Mutations in a minibinder against a Nitrososphaerota nucleotidyltransferase domain-containing protein

Target sequence: MSEEPSIRSRRIAEKLVENLLKVFGENLVSVALFGSAARGEAREDSDIDLLIVIEGLPKDRFERYELFREAEERLGDEAFRISPILKTPEEASRITPLYLDLVEDSIILYDKGGFMRGILERLRKRLKELGAKRVRSGKCWYWILKPDLKFGEVIEIE

Starting binder, 90 residues: ERKKLTEEQARMLAARYARKIYRHAKELGVESEEEAIDLVIELAKAIAEEPTAFEVAAVYLALREGSESPEEALELIKNEDDVDYYLSLD

A model of the two together, with the target as the first chain:
């Protein structure tokens, strides 16, 4: 009852990791908490935003949700607060806008072989090389990837 | 190819993000998460009779930004990674 929302969100996410390990075993590759909970800014009604990397996921998103449901249901009433992004390792290796948020604010709860940590470290180095800066506008963060970058320009990270 | 969703599937997708959707939709007079889901589905169907996850995400993005039409928001969503990303935004 007196538990801070971000701390509660992390506790629930850590419990989910235990369940994911029981369901997926060696196929579980990484779990990262992001969003308001990872920033310590969660409210009572905030979702628990998770990037979950699992080997062998089917391509269809609803089939992925069905497989994920087994681990999720073990949480009981707290399960409906989970907002998962489910990726295969191949999919998780592609840098997307989400990763710009992850590099600064994520908490890695499980990481087989340093999979996600390695990706984020390489991205962080690339952002420094580009002189990219993170700025706040209202309640949101966004990146200025370089001083003269026009809207929509894309920078690939290898 | 983008998969057309049944009504049930579209509702299942929106339900996973119901709190985020409601937070933004309540400014329009919506009074519950269920009503917020109804609104998202209604607006997605206005874009496409049989919406995909892309239309659902586009509607959410438009609600979140407050200044874009769902059709304009749809242009920002190029792939499934974009769908997941935009639905994950507070």
């Amino acid at each position: 009852m007196s538990e801070e929302p971000s701390i509660r969100s992390r506790r629930i996410a850590e419990k989910l990791v235990e369940n994911l390990l029981k369901v997926f075993g060696e196929n579980l590759v990484s779990v990262a908490l992001f969003g308001s909970a990872a920033r310590g800014e969660a409210r009572e009604d905030s979702d628990i935003d998770l990037l979950i990397v699992i080997e062998g996921l089917p391509k269809d998103r609803f089939e992925r949700y069905e497989l994920f449901r087994e681990a999720e249901e073990r949480l009981g009433d707290e399960a409906f607060r989970i907002s998962p992004i489910l990726k295969t390792p191949e999919e998780a290796s592609r840098i997307t806008p989400l990763y710009l948020d992850l590099v600064e604010d994520s908490i890695i709860l499980y990481d087989k072989g340093g999979f996600m940590r390695g990706i984020l470290e390489r991205l962080r180095k690339r952002l420094k090389e580009l002189g990219a800066k993170r700025v706040r506008s209202g309640k949101c963060w966004y990146w200025i990837l370089k001083p003269d970058l026009k809207f929509g320009e894309v920078i690939e990270i290898e | 190819e983008r998969k057309k969703l049944t009504e049930e599937q579209a509702r299942m997708l929106a339900a996973r993000y119901a709190r985020k959707i409601y937070r933004h939709a309540k400014e329009l007079g919506v009074e519950s998460e269920e009503e917020a889901i109804d609104l998202v589905i209604e607006l997605a169907k206005a874009i496409a009779e049989e919406p995909t996850a892309f239309e659902v995400a586009a509607v959410y993005l438009a609600l979140r930004e407050g200044s874009e039409s769902p059709e304009e928001a749809l242009e920002l969503i190029k792939n499934e990674d974009d769908v997941d990303y935009y639905l994950s935004l507070d």

All structures and effects described here are computed predictions, and none has been confirmed by experiment.

1. Q: The starting binder is the first template, meaning the best design so far. What does Q9W, in its helix 1, do? A: It is predicted to be deleterious. Trp9 rests against the target's Phe62, as Gln9 does, but the binder's Lys3 loses its salt bridge to target Asp60. The bulky ring gains no new partner and may disturb the nearby loop.

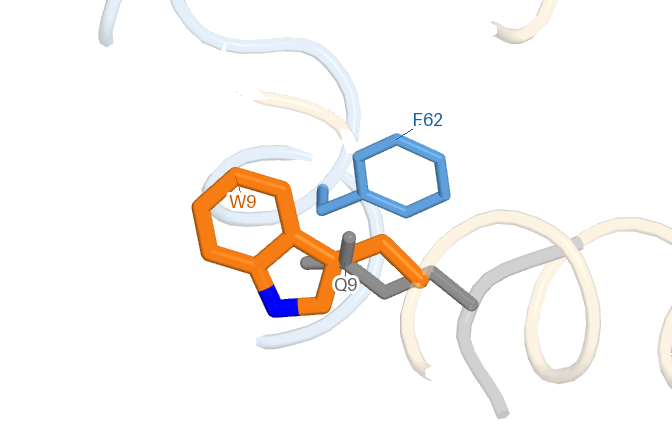
Q9W beside target Phe62, with the old side chain in gray, the new one in orange and the target in blue. Dashes in these pictures mark polar contacts in a single prediction; the discussion ignores those that don't recur across predictions.

2. Q: How does V83Q, in helix 5, compare with the template? A: It is predicted to be strongly deleterious. Val83 only grazes the target's Arg61, yet with glutamine the binder cannot be placed reliably. So small a contact does not explain this; valine may help support the binder's own fold.

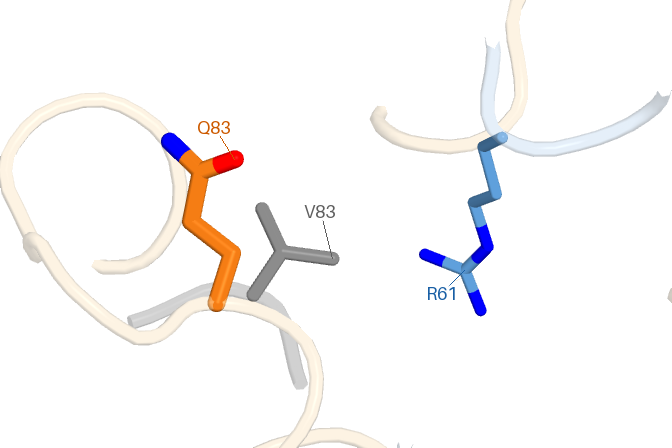
V83Q with target Arg61.

3. Q: What is the joint effect of R2K, K20R, Y60F and D84E? A: The set is predicted to be deleterious. Arg20 keeps the salt bridges that Lys20 makes with target Asp47 and Asp49, and adds a hydrogen bond to target Ser83. Glu84 still pairs with the target's Arg61 but gives up Asp84's contact with its Ile85. Binder positions 2 and 60 make no lasting contact. The longer acid may fit less well, though no mutation is isolated.

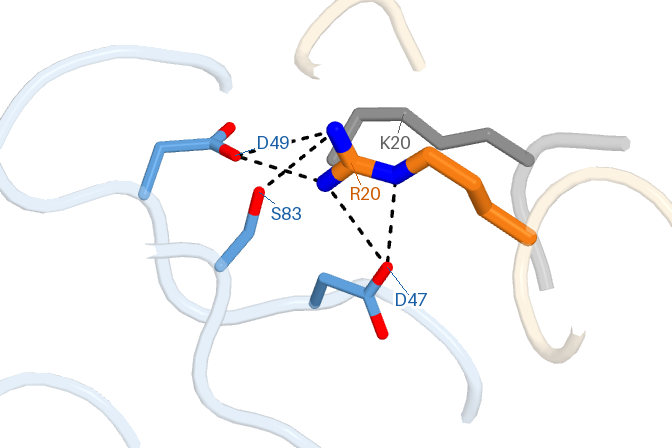
K20R with target Asp47, Asp49 and Ser83.

4. Q: How does a variant with Q9M, R16A, Y17F and Y85H fare? A: The prediction is strongly deleterious, with no dependable binding mode. In the template, Arg16 lies against target Tyr65 and Pro84 and pairs with Glu72, roles that alanine is too short to fill. The binder's Tyr85 covers target Pro97 and Leu98, a nonpolar patch that histidine may suit less. The mutations at 9 and 17 could also contribute.

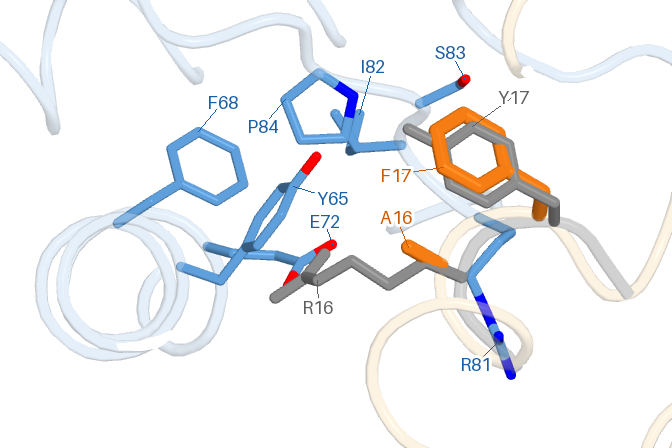
R16A and Y17F with target residues including Tyr65, Glu72 and Pro84.

5. Q: What follows from E80L, in helix 5? A: This mutation is predicted to be strongly deleterious. Leucine cannot replace Glu80's salt bridge to target Arg61, and the binder shifts. Its Phe54 now meets Arg61 and its Asp82 reaches target Lys87 and Thr96, while its Lys3 loses target Asp60 and its Leu13 loses target Phe62. The original charge pair probably helps set the binder's orientation.

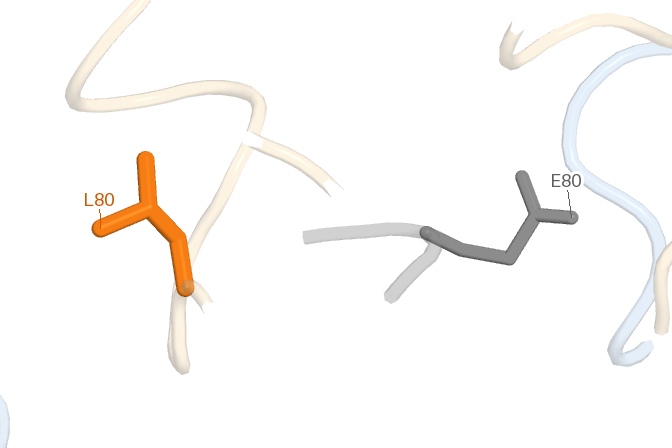
E80L, with the old binder laid onto the new pose and no target residue near enough to draw.

6. Q: What happens with R16Y, R19S, K20V and D90N together? A: They are predicted to be strongly deleterious, and the binder's position becomes uncertain. Three positive charges leave helix 1 at once. This removes the groups that pair Arg16 with target Glu72 and Lys20 with target Asp47 and Asp49, as well as Arg19's long reach to target Asp45, Phe80 and Arg81. Neutralizing the binder's Asp90 could ease repulsion from Asp49, but any such gain is hidden.

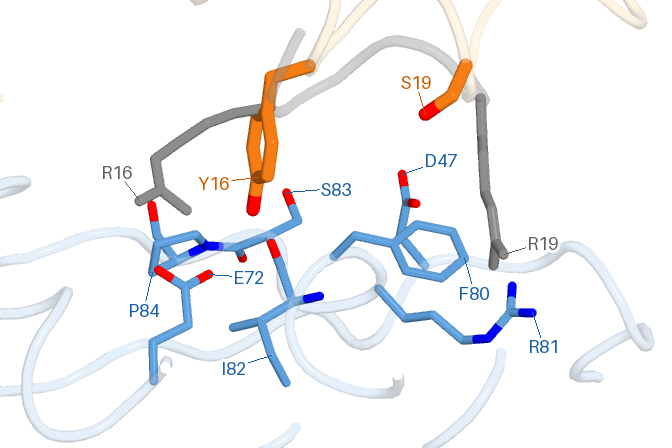
R19S and R16Y, laid onto the template's pose, with target residues including Glu72, Phe80 and Arg81.

7. Q: How do K3P, L5A, L13F and D84P affect the template? A: Their combined effect is predicted to be strongly deleterious, and no trustworthy complex emerges. The prolines remove the charges that pair with target Asp60 and Arg61, and Pro84 may also distort the binder's helix 5. Ala5 offers less surface than leucine to target Phe62. Amid these changes, the binder's Phe13 cannot be judged.

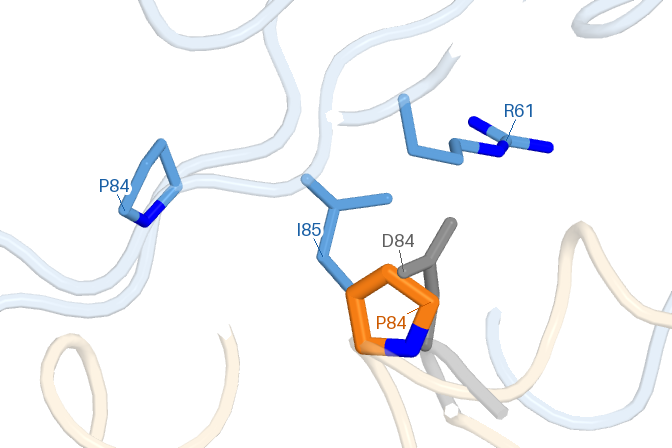
D84P with target Arg61, Pro84 and Ile85.

8. Q: What comes of R19K, R23E, D84E and S88Q? A: This variant is predicted to be strongly deleterious. Lys19 forms a salt bridge with target Asp45, but loses arginine's contacts with Phe80 and the Ser46 backbone and sits near the target's positive Arg43 and Arg81. Glu23 makes no stable contact. Glu84 again loses target Ile85, which Gln88 touches instead of target Phe34, and the binder's Leu13 leaves target Tyr65. These scattered losses plausibly outweigh the new charge pair.

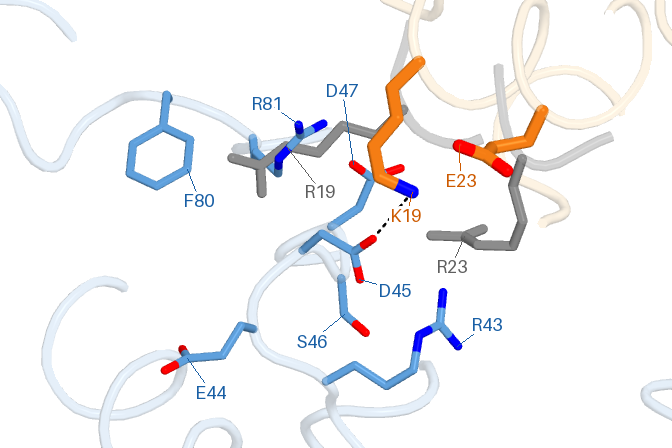
R19K and R23E with target residues including Arg43, Asp45, Phe80 and Arg81.

9. Q: What does D90Q, at the binder's C-terminus, do? A: It is predicted to be neutral, so the template stays. Asp90 sits near the like-charged target Asp49. Gln90 instead hydrogen bonds to Asp49 and the backbone of target Asp47, and touches target Ser46. The contacts look better, but a flexible chain end may gain little from them.

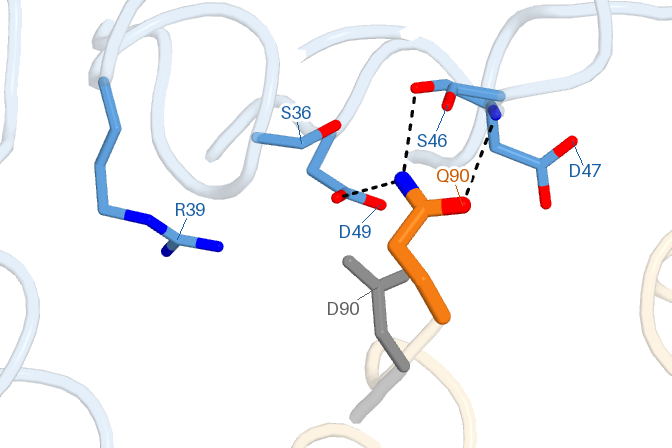
D90Q with target residues including Ser46, Asp47 and Asp49.

10. Q: How does L13I, in helix 1, fare? A: It is predicted to be strongly deleterious. Leu13 nestles against the target's Phe62 and Tyr65, whereas the isoleucine variant has no reliable placement. The two side chains are equal in size, so shape is the likely cause: isoleucine branches nearer the backbone and may fit the helix or these rings poorly.

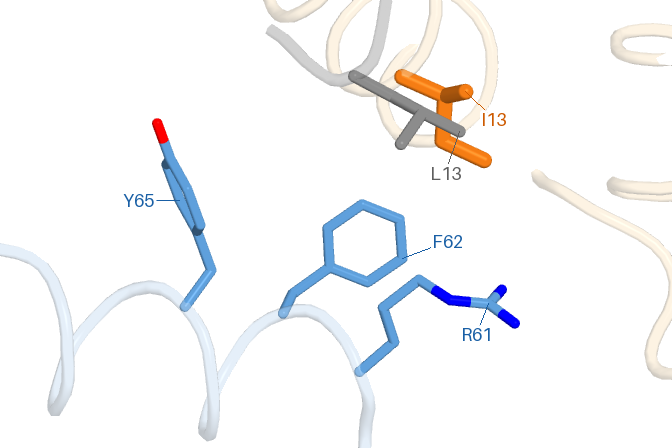
L13I with target Arg61, Phe62 and Tyr65.

11. Q: What is the effect of S88G, in helix 5? A: A strongly deleterious effect is predicted. Ser88 sits against target Phe34, while Gly88 loses that contact and only brushes target Asp49. Glycine has no side chain to fill the space and may also loosen the end of the helix.

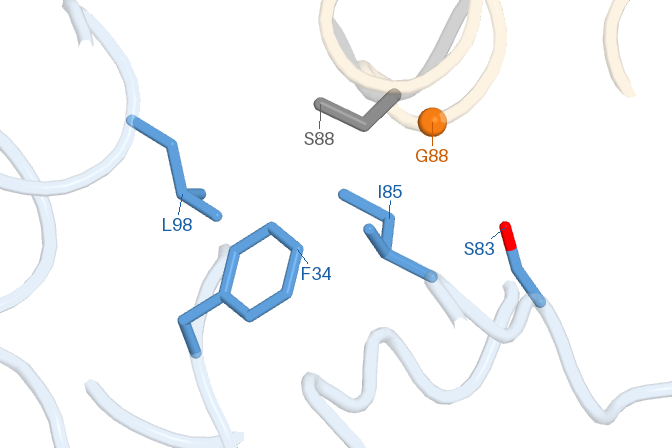
S88G with target Phe34, Ser83, Ile85 and Leu98.

12. Q: How does Q9E, in helix 1, compare with the template? A: It is predicted to be beneficial, and this variant becomes the template. Glu9 leans on target Phe62 just as Gln9 does, so the contacts do not explain the gain. Glutamate keeps nearly the same shape, unlike tryptophan, and its charge might favor the helix or the wider electrostatics.

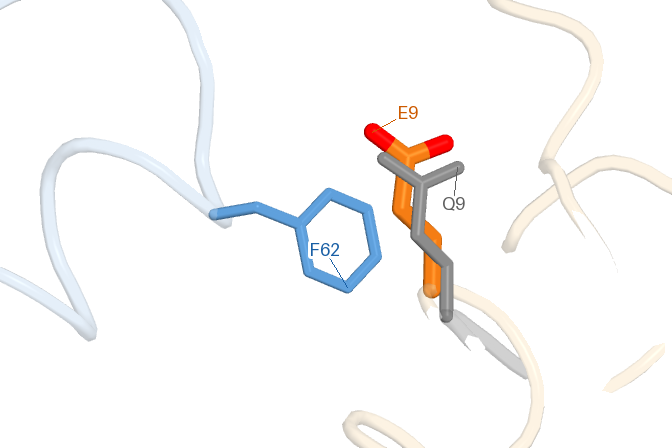
Q9E with target Phe62.

13. Q: What does V40A, in helix 2, do to the new template? A: It is predicted to be strongly deleterious, leaving the complex poorly defined. Val40 has no lasting contact with the target, so the effect is presumably indirect. Trimming it may weaken the packing that holds the binder's helices in place.

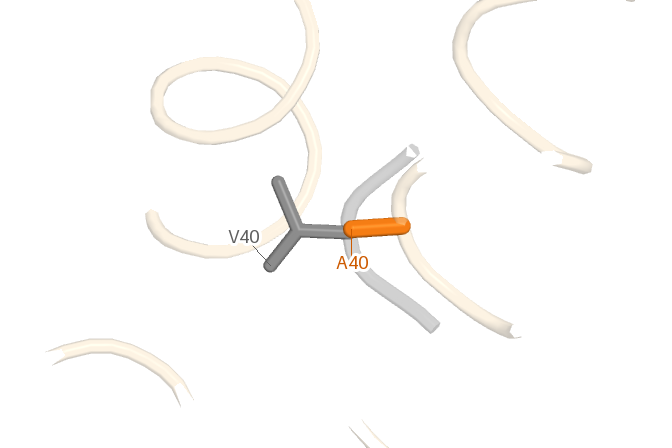
V40A, with no target residue near enough to draw.

14. Q: What is the result of L13Y, E33R, D81E and D90E? A: Together they are predicted to be strongly deleterious. Tyr13 hydrogen bonds to target Arg61 and keeps Tyr65, but both it and the binder's Leu5 lose target Phe62. Arg33 touches target Phe80 but forfeits Glu33's salt bridge to target Arg81. Glu81 retains target Arg94 and Thr96 while losing Lys87. Glu90 hydrogen bonds to the target Asp47 backbone, yet brings its charge near both Asp47 and Asp49. Any of these costs could matter.

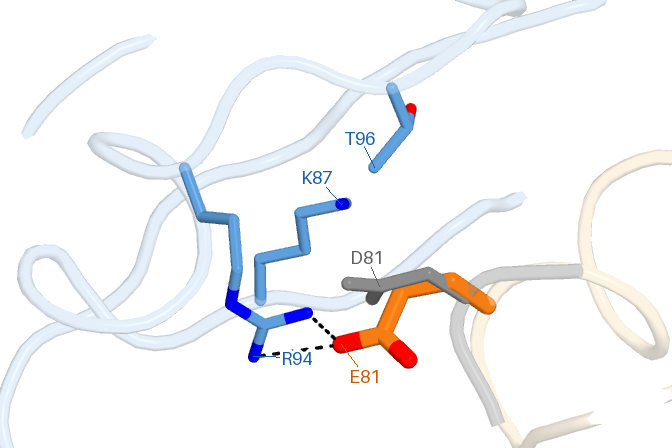
D81E with target Lys87, Arg94 and Thr96.

15. Q: How does a variant with L13F, K20R, A53V and E75K fare? A: It is predicted to be beneficial and becomes the template, with Glu9 retained. Phe13 keeps target Phe62 and Tyr65 and adds Arg61. In helix 3, Val53 reaches target Phe62, whereas Ala53 only skims Arg61. Arg20 preserves the salt bridges to target Asp47 and Asp49, and Lys75 makes no lasting contact. The binder's Arg19 loses a hydrogen bond to the target Asp45 backbone. Fuller packing around Phe62 is a plausible explanation, but the credit belongs to the set: L13F and K20R each also occur in a deleterious combination.

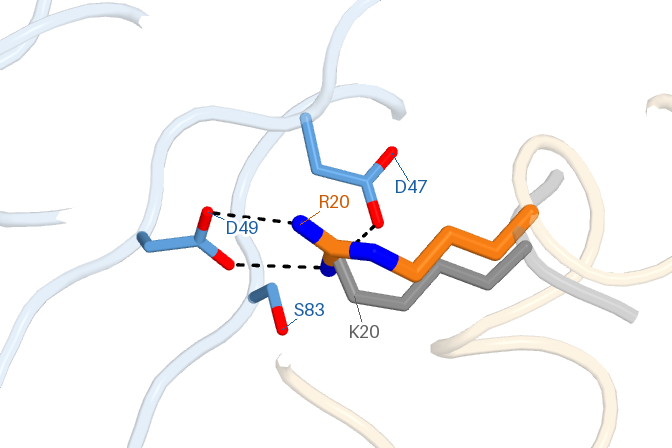
K20R with target Asp47, Asp49 and Ser83.

16. Q: What do Y17H, R20N, R23N and Y85I do? A: The outcome is predicted to be strongly deleterious, with no convincing docked arrangement. In this template, Arg20 pairs with target Asp47 and Asp49, and Arg23 with target Asp45. Short, uncharged asparagines cannot make these salt bridges. The binder also loses the tyrosine rings that cover target Pro97 and Leu98 and lightly touch target Tyr65, so the cause may be shared.

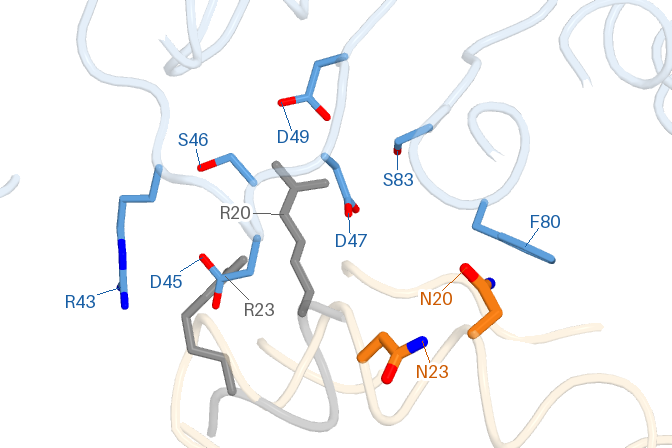
R20N and R23N, laid onto the template's pose, with target residues including Asp45, Asp47 and Asp49.

17. Q: What about F13W, Y17W, R19Q and R23Y, all in helix 1? A: They are predicted to be strongly deleterious. Trp13 keeps target Arg61 and Phe62 but loses Tyr65, which Trp17 now contacts. Gln19 hydrogen bonds to target Asp45 and avoids a like charge beside Arg81. Tyr23 lies against target Arg43, giving up the salt bridge and backbone hydrogen bond to Asp45. Crowding by larger rings and the lost positive charges are both possible causes.

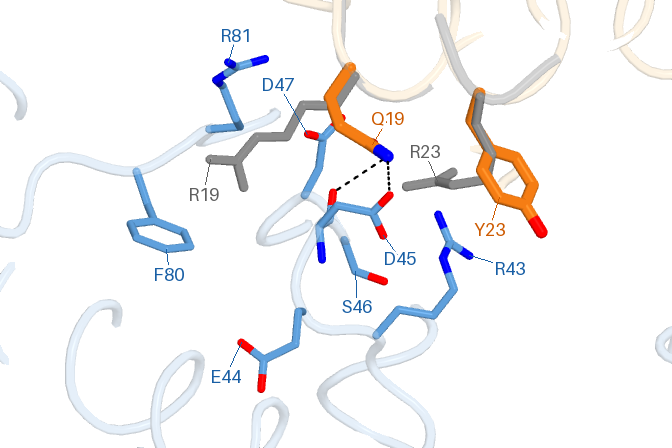
R19Q and R23Y with target residues including Arg43, Asp45 and Arg81.

18. Q: What is the effect of V83Y, in helix 5? A: It is predicted to be strongly deleterious. Tyr83 presses against target Arg61 and hydrogen bonds to it, where valine hardly makes contact, so the added interactions do not explain the result. Since glutamine also fares badly, this position may need a compact, nonpolar side chain.

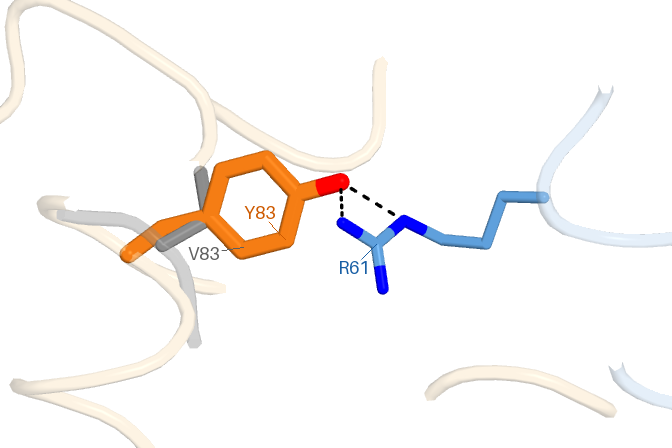
V83Y with target Arg61.

The best design overall is variant 15, which carries Q9E, L13F, K20R, A53V and E75K and is predicted to improve on the start, with a confidently modelled interface.

Final sequence: ERKKLTEEEARMFAARYARRIYRHAKELGVESEEEAIDLVIELAKAIAEEPTVFEVAAVYLALREGSESPEEALKLIKNEDDVDYYLSLD

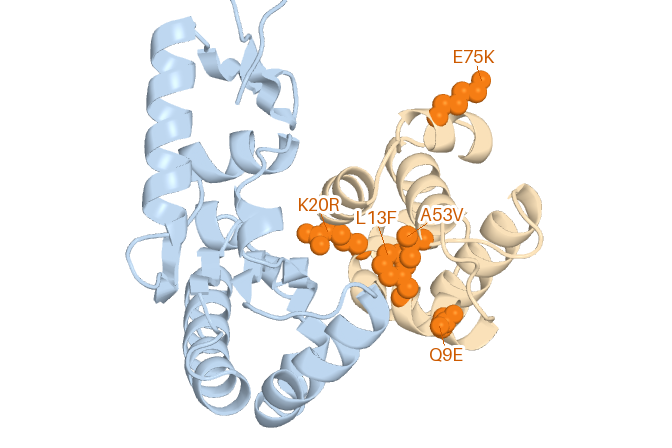
The final complex, with the target in pale blue, the binder in pale orange and side chains that differ from the start as orange spheres.

For this target, the predictions favor close packing around its Phe62 and Tyr65, supplied by the binder's Leu5, Glu9, Phe13 and Val53. They also favor long, positive side chains along helix 1: Arg16 for target Glu72, Arg20 for Asp47 and Asp49, and Arg23 for Asp45, with Arg19 lying alongside. The binder's Lys3 pairs with target Asp60. Helix 5 supplies acids, with Glu80 and Asp84 facing target Arg61 and Asp81 facing Lys87, while its Tyr85 covers target Pro97 and Leu98 and its Ser88 meets target Phe34. Many of these preferences rest on combined mutations and remain tentative.

Single mutations give the clearest predicted warnings: avoid tryptophan at binder position 9, isoleucine at 13, leucine in place of the acid at 80, and glycine at 88. Keep the binder's Val40 and Val83 despite their little or no target contact, and do not expect an added hydrogen bond to be enough to improve a design.